# Shaping a nanobody against a Fibrella peptidylprolyl isomerase

Target, a peptidylprolyl isomerase from Fibrella (possibly a single domain): MYLPDGTIHEIDSSETIIDVGGNATLVLMYSRVTNNNVVYTDSTAILEIQSLYRMLKNGYNFHDLAVKYSQDPGSYKSGGTLKPSTTDDYVPEFRSAVLALTKDGISRPFKTDFGYHIVQLVGVKEGLYTARHILLRVD

Starting nanobody: QVQLQESGGGLVQPGGSLRLSCAASGSDFRSSIVGWYRQAPGKQREPVAISRFPTRTRYAEPVKGRFTISRDNAQNKVYLQMNSLKPEDTAVYYCWLREFLRRKPSWGQGTQVTVSS

Predicted structure:
């Protein structure tokens, strides 16, 4: 479910927080649908990804947050789950974040060329890392 | 894996226009960074234009205002509209794609653009 085709959104609006059943409410000014057409600046993405990180630390379900808020069209519907990987071909920041985790560990927010992420290591089997992530894209 | 096929190159007079097209297959195109590089004879391959979702584009300084990159995510195509062409623009133009989260790009075979009177 997507907002209109990526036309400019005013992220500086007072309604940038959507209610996820906790201490924070995320409200999208121009849509009743989730995350995928919200356009972040770097500063608004930082605030939002930090809010998601706090929700995760407070026990919110990673799968549910990824479905609602992740802007990775290839993984959001599956709770952010990525194909198993040796990590060698990942961008350096993502690879480093995955390799720093133990099973079920959740990273702090970090940036790549694609935007801001939080990643969780789901498991490692035969040298293949299965991770899931939440992505907020920066224009 | 990812396959890229360029088209639209050719011979054109100075001041003319060409539109390059690149068809991509085997990737999640919407999430990929896509663009164009060029290589003139005796020179290193250099970036020309880059497009990333949702609307971010960047241009090399010599082509700003003359070239426009665009993409069609439904058809997995990226385009380069080249206007006000100069002899300095003569090069092989390569389509280029880096898949989501991947370090290493994929390259097309290139299409020759020649600008001469």
């Amino acid at each position: 479910m997507y907002l209109p085709d990526g036309t400019i959104h005013e992220i500086d609006s007072s309604e940038t927080i959507i209610d996820v059943g906790g201490n924070a409410t995320l409200v999208l000014m121009y849509s009743r649908v989730t995350n995928n057409n919200v356009v972040y600046t770097d500063s608004t993405a930082i605030l939002e990804i930090q809010s998601l990180y706090r929700m995760l630390k407070n026990g919110y379900n990673f799968h549910d947050l990824a479905v609602k808020y992740s802007q990775d069209p290839g993984s959001y519907k599956s709770g952010g789950t990525l194909k198993p990987s040796t990590t060698d071909d990942y961008v350096p920041e993502f690879r480093s974040a995955v390799l720093a985790l133990t099973k079920d560990g959740i990273s702090r927010p970090f940036k790549t060329d694609f935007g801001y992420h939080i990643v969780q290591l789901v498991g490692v089997k035969e040298g293949l890392y299965t991770a899931r992530h939440i992505l907020l894209r920066v224009d | 894996q990812v396959q890229l096929q360029e088209s639209g190159g050719g011979l054109v007079q100075p001041g003319g226009s060409l539109r390059l097209s690149c068809a991509a297959s085997g990737s999640d195109f919407r999430s990929s960074i896509v663009g164009w590089y060029r290589q003139a004879p005796g020179k290193q391959r250099e970036p020309v234009a880059i497009s990333r979702f949702p609307t971010r584009t960047r241009y090399a300084e010599p082509v700003k205002g003359r070239f426009t990159i665009s993409r069609d995510n439904a058809q997995n195509k990226v385009y380069l509209q080249m206007n006000s062409l100069k002899p300095e623009d003569t090069a092989v133009y390569y389509c280029w794609l880096r898949e989501f989260l991947r370090r290493k790009p994929s390259w097309g075979q290139g299409t020759q653009v020649t600008v001469s009177s």

The target site combines aromatic and nonpolar residues (Tyr90, Phe94, Phe114, Leu135) with charged ones (Asp72, Asp89, Arg137, Asp139). The binder approaches with three loops, CDR1, CDR2 and CDR3. Numbering runs sequentially along each chain rather than following an antibody scheme. All structures and outcomes here come from computational predictions of the interface, not from measurements.

Each mutant is made from, and compared with, the best design so far.

## The CDR2 loop

What happens when p.Arg52Tyr trades a charge in CDR2 for an aromatic ring?

Result: The replacement is predicted to be helpful and is kept. Arg52 hydrogen-bonds to the backbone of target Asp113, whereas tyrosine only grazes that residue, so the contacts leave the gain unexplained.

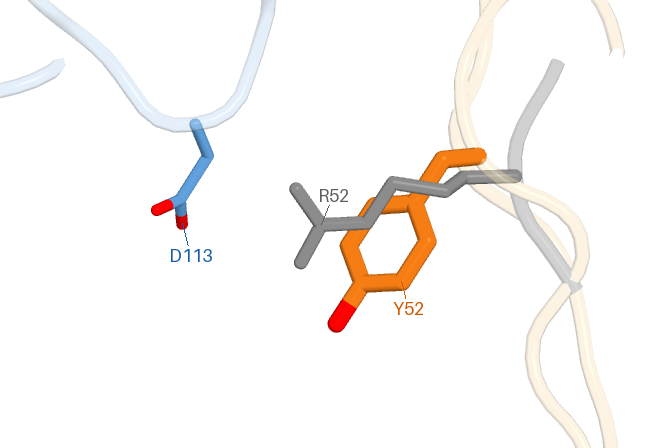
The p.Arg52Tyr replacement near target Asp113, with the old side chain gray, the new one orange and target residues blue. Each close-up shows one of several predicted models, with close polar atoms joined by dashes; a bond that most other predictions lack is treated as absent in the text.

Next door, how does p.Phe53Ile fare?

Result: It is predicted to be very harmful. Phe53 rests against target Pro73, and the mutant has no reliable pose. A flat ring may cover proline better than a branched chain does.

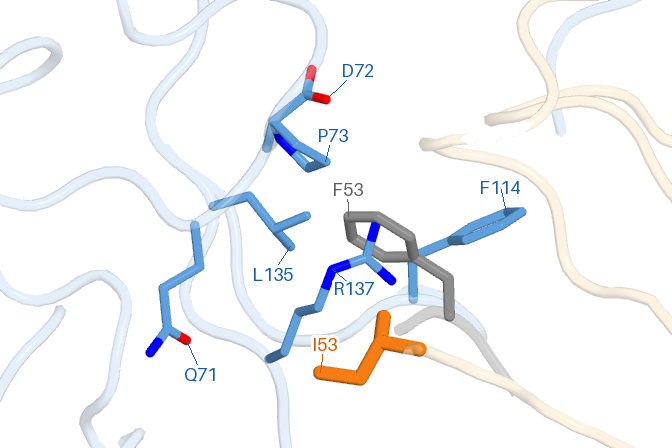
The p.Phe53Ile replacement with target Pro73, Phe114 and Arg137.

What does removing a CDR2 charge with p.Arg56Met do?

Result: The prediction is strongly harmful, with no dependable placement. Arg56 hydrogen-bonds to the backbone of target Val138 and lies against Asp139. Methionine's side chain cannot donate that bond, a plausible cause.

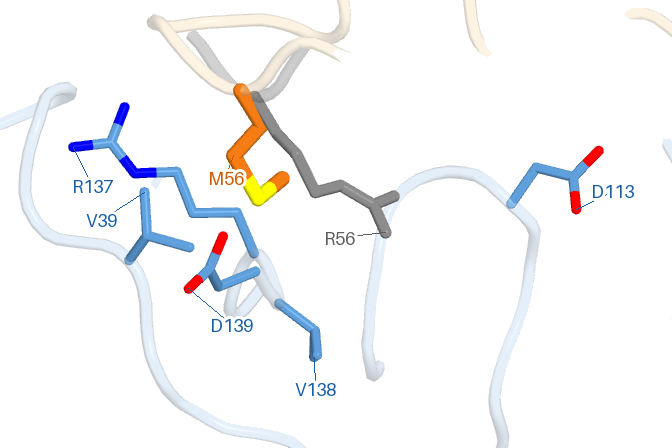
The p.Arg56Met replacement, laid onto the earlier pose, with target Val138 and Asp139.

And adding an acid to the same loop with p.Thr55Asp?

Result: This is predicted to be harmful. Thr55 has no steady target contact to lose, yet the mutant's pose becomes uncertain, for reasons the contacts do not reveal.

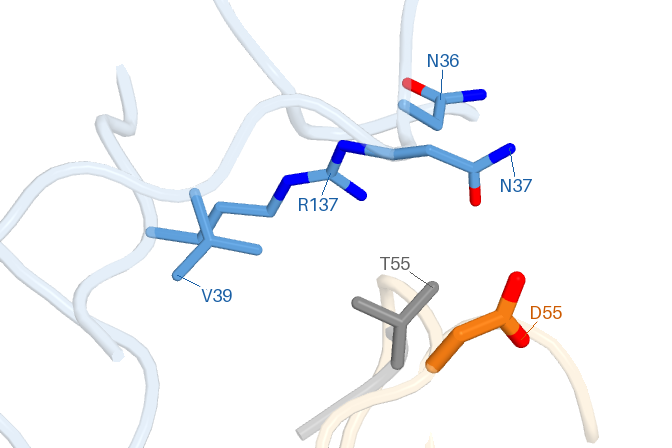
The p.Thr55Asp replacement, laid onto the earlier pose, with target Asn36, Asn37 and Arg137.

## CDR3 and its neighbouring loops

How does CDR3 respond to p.Arg98Asp, p.Glu99Ile and p.Leu101Tyr together?

Result: The trio is predicted to be very harmful, leaving no trustworthy pose. Beforehand, Arg98 forms a salt bridge with target Asp113, Glu99 brushes Phe114, and Leu101 nestles among the target's Tyr90, Phe94 and Phe114. Charge reversal or crowding could be responsible, but no single replacement can be blamed.

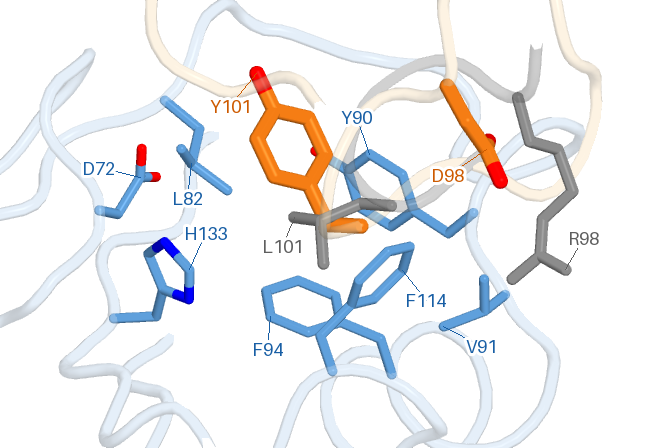
The p.Leu101Tyr and p.Arg98Asp replacements with target Tyr90, Phe94 and Phe114.

What comes of enlarging a CDR3 ring with p.Phe100Trp?

Result: It too is predicted to be very harmful. Phe100 fits against target Asp72, Phe114, His133 and Leu135, while the mutant cannot be placed with confidence. The larger ring may be awkward to accommodate.

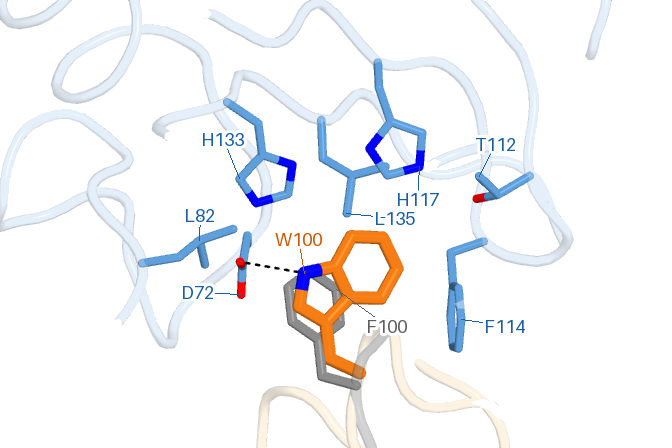
The p.Phe100Trp replacement with target Asp72, Phe114, His133 and Leu135.

Back in CDR2, what about a flexible chain, p.Phe53Met?

Result: A strongly harmful effect is predicted. As with isoleucine, the ring that meets target Pro73 is gone and no reliable pose emerges, suggesting that nonpolar character alone is insufficient.

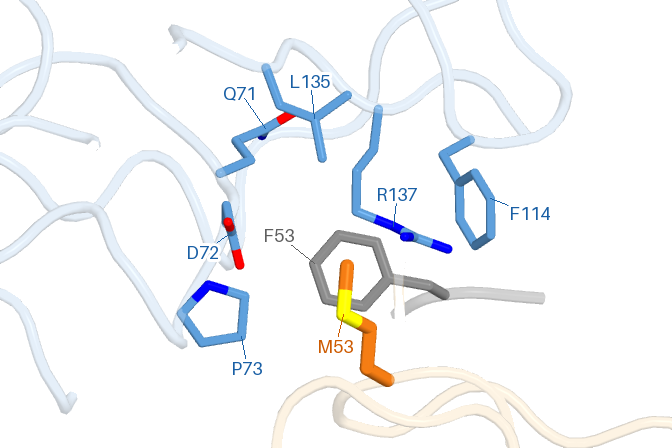
The p.Phe53Met replacement with target Pro73, Phe114 and Arg137.

What follows when p.Leu101Ile moves a side-chain branch in CDR3?

Result: The mutant is predicted to be harmful. Ile101 keeps the backbone hydrogen bond to target Val91 and contact with Tyr90 and Phe94, but exchanges Phe114 for Leu82. Despite new contacts elsewhere, binder Phe100 loses target His133 and Leu135, so the branch may unsettle its neighbour.

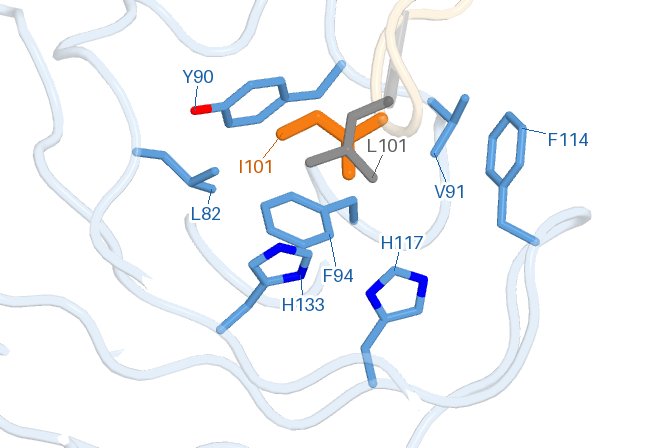
The p.Leu101Ile replacement with target Leu82, Tyr90, Phe94 and Phe114.

How does p.Thr57Ile in CDR2 combine with p.Arg102Lys in CDR3?

Result: The pair is predicted to be helpful, and both carry forward. Position 57 has no steady target contact before or after. Lys102 still lies against target Asp89 but lacks arginine's salt bridge. These contacts neither explain the gain nor assign it to one replacement.

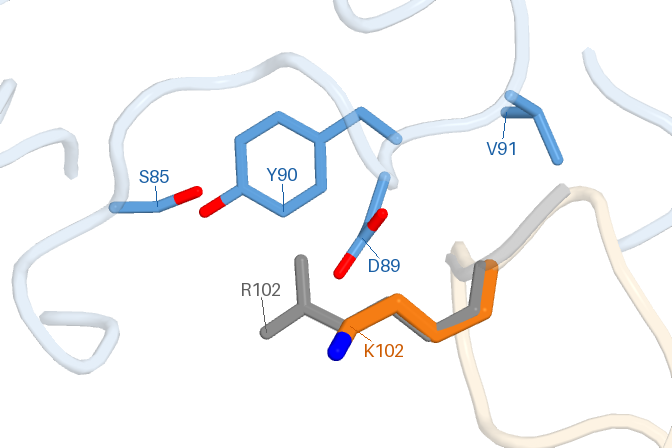
The p.Arg102Lys replacement with target Asp89 and Tyr90.

In CDR1, what is the effect of the smaller, polar p.Ile33Thr?

Result: It is predicted to be harmful. Ile33 leans on target Phe114, whereas threonine finds no steady partner, perhaps because it offers less nonpolar surface. The pose shifts, and binder residues 54 to 56 lose contacts with target Asp139.

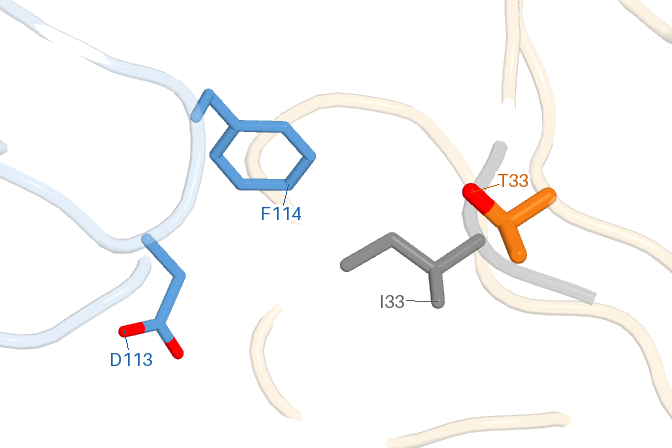
The p.Ile33Thr replacement with target Asp113 and Phe114.

What if p.Glu99His removes an acid from CDR3?

Result: Predicted to be helpful, this mutant becomes the best design so far. Glu99 grazes target Phe114, and His99 makes no steady contact, so the benefit is probably indirect. Binder Ser31 gains hydrogen bonds to target Asp72 and the Gly74 backbone, and binder Lys102 reaches target Tyr90, although CDR2 loses contacts with target Asp139.

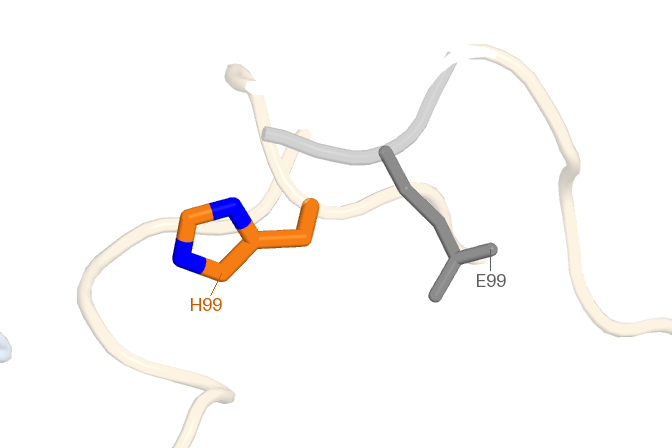
The p.Glu99His replacement, with no target residue close enough to be drawn.

## The CDR2 edge of the interface

What does p.Pro54Glu do to CDR2?

Result: It is predicted to be harmless, making little difference, and is not kept. The pose shifts, with Glu54 touching target Val33 in place of proline's contact with Arg137.

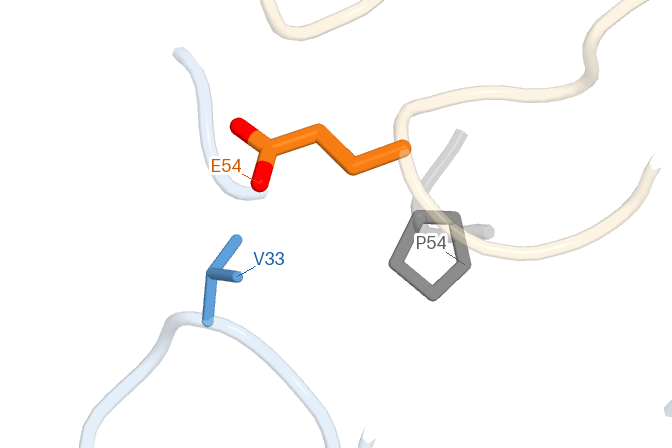
The p.Pro54Glu replacement near target Val33, with the old binder laid onto the new pose.

What if p.Pro54Glu comes with p.Thr55Asp and p.Arg58Asn, all in CDR2?

Result: Together they are predicted to be helpful, and all three are kept. Previously unengaged, position 55 now forms a salt bridge with target Arg137, and binder Tyr52 meets target Phe114. Glu54 gives up proline's contact with Arg137, while position 58 remains without a steady partner. A more acidic loop may suit that arginine, but credit belongs to the combination: neither acid helps alone in the earlier mutants.

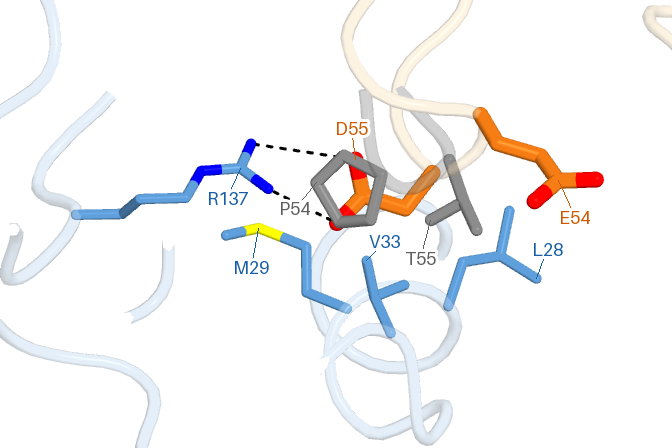
The p.Thr55Asp and p.Pro54Glu replacements near target Val33 and Arg137, with the old binder laid onto the new pose.

How does p.Phe53Ile behave in this altered loop?

Result: The prediction is harmful, though less severely than before. Phe53 now spans target Pro73, Phe114 and Arg137, and isoleucine retains only Arg137. Binder Ile33 and Tyr52 also lose target Phe114, while the salt bridge passes from binder Asp55 to Glu54.

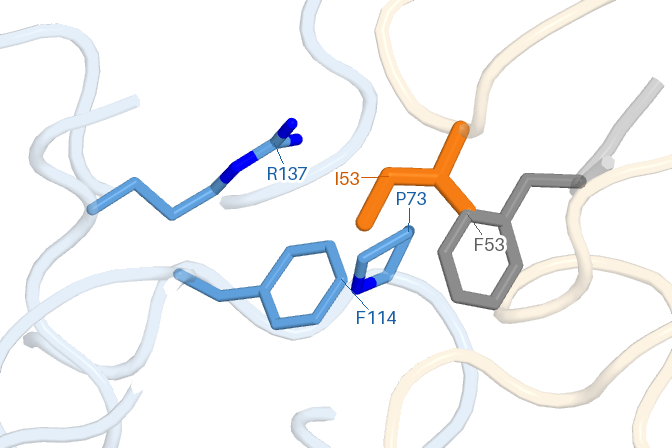
The p.Phe53Ile replacement with target Pro73, Phe114 and Arg137.

What about p.Asp55Asn in CDR2 alongside p.Phe100Trp in CDR3?

Result: This pairing is predicted to be harmful. Neutral Asn55 hydrogen-bonds to target Asp139, leaving the Arg137 salt bridge to binder Glu54. Trp100 keeps target Phe114 and Leu135 but trades Asp72 for Pro73 and Arg137. Binder Phe53 loses Pro73, perhaps crowded out, though either replacement could carry the cost.

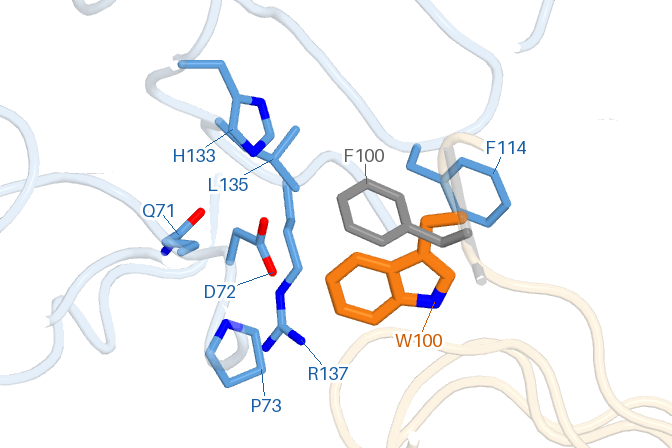
The p.Phe100Trp replacement with target Asp72, Pro73, Phe114, Leu135 and Arg137.

What changes when p.Asp55Glu lengthens this CDR2 acid?

Result: The replacement is predicted to be harmful. Glu55 keeps the salt bridge to target Arg137, adds one to Arg32 and touches Tyr30. However, the pose shifts, and binder Arg30, Tyr52 and Arg103 each lose a contact. The extra reach may draw the binder out of position.

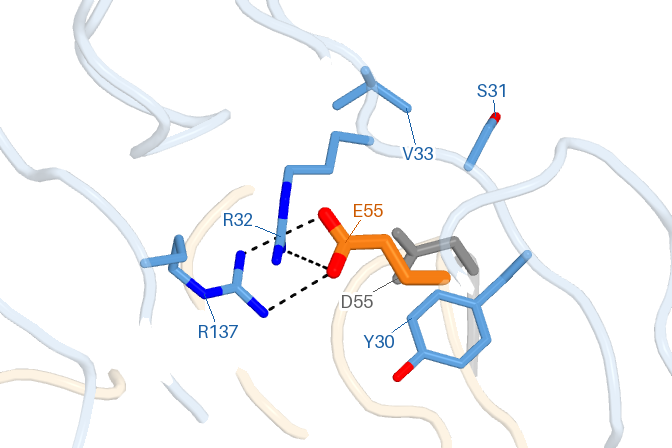
The p.Asp55Glu replacement near target Tyr30, Arg32 and Arg137, with the old binder laid onto the new pose.

How does CDR2 take p.Phe53Leu?

Result: Leucine is predicted to be harmful. It touches target Arg137 and hydrogen-bonds to it through the binder backbone, but gives up the ring's contacts with Pro73 and Phe114. Binder Tyr52 loses target Phe114 too, again suggesting that the ring supports a wider patch.

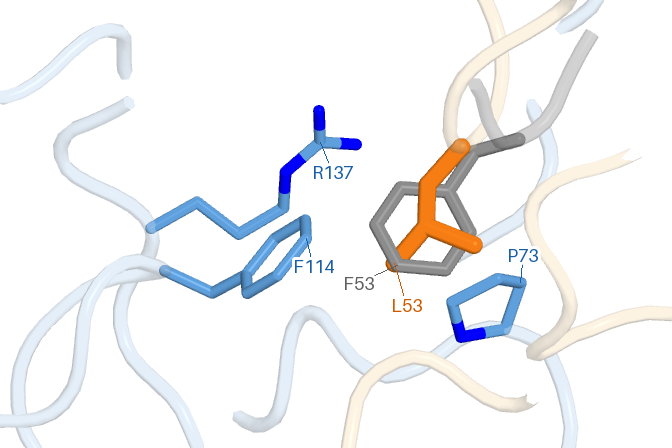
The p.Phe53Leu replacement with target Pro73, Phe114 and Arg137.

## The whole interface

The best design overall carries p.Arg52Tyr, p.Pro54Glu, p.Thr55Asp, p.Thr57Ile, p.Arg58Asn, p.Glu99His and p.Arg102Lys. It is predicted to be far better than the start, with a confidently modelled interface.

Final nanobody: QVQLQESGGGLVQPGGSLRLSCAASGSDFRSSIVGWYRQAPGKQREPVAISYFEDRINYAEPVKGRFTISRDNAQNKVYLQMNSLKPEDTAVYYCWLRHFLKRKPSWGQGTQVTVSS

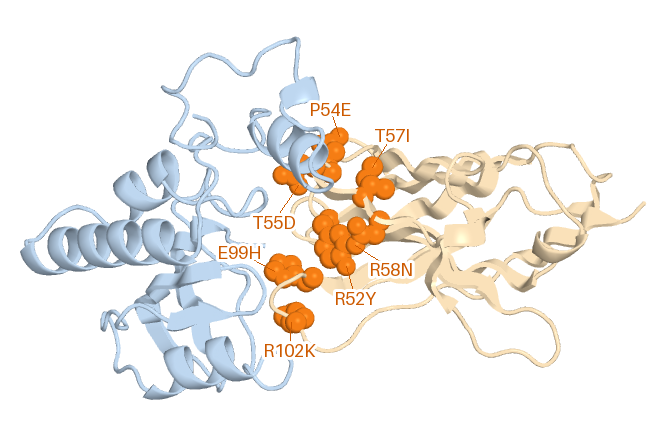
The final complex, with the target pale blue, the binder pale orange and side chains that differ from the start as orange spheres.

The predictions favor nonpolar cover for target Phe114, supplied by binder Ile33, Tyr52, Phe53 and Phe100. Position 53 does best with phenylalanine's ring, which also reaches target Pro73 and Arg137. Position 100 prefers phenylalanine to tryptophan. Leucine at 101 suits target Tyr90 and Phe94, while its backbone pairs with target Val91.

Around this core, the favored design places basic residues 102 to 104 along target Asp89, Ser31 at target Asp72 and Gly74, and Arg56 at the backbone of target Asp139. A short acid at 55 meets target Arg137, but is favored only in the company of Glu54 and Asn58.

The predictions argue against aliphatic chains at 53, threonine at 33, methionine at 56, a larger ring at 100, isoleucine at 101 and a longer acid at 55. For this target, an added salt bridge appears to be worth little if the surrounding contacts slip.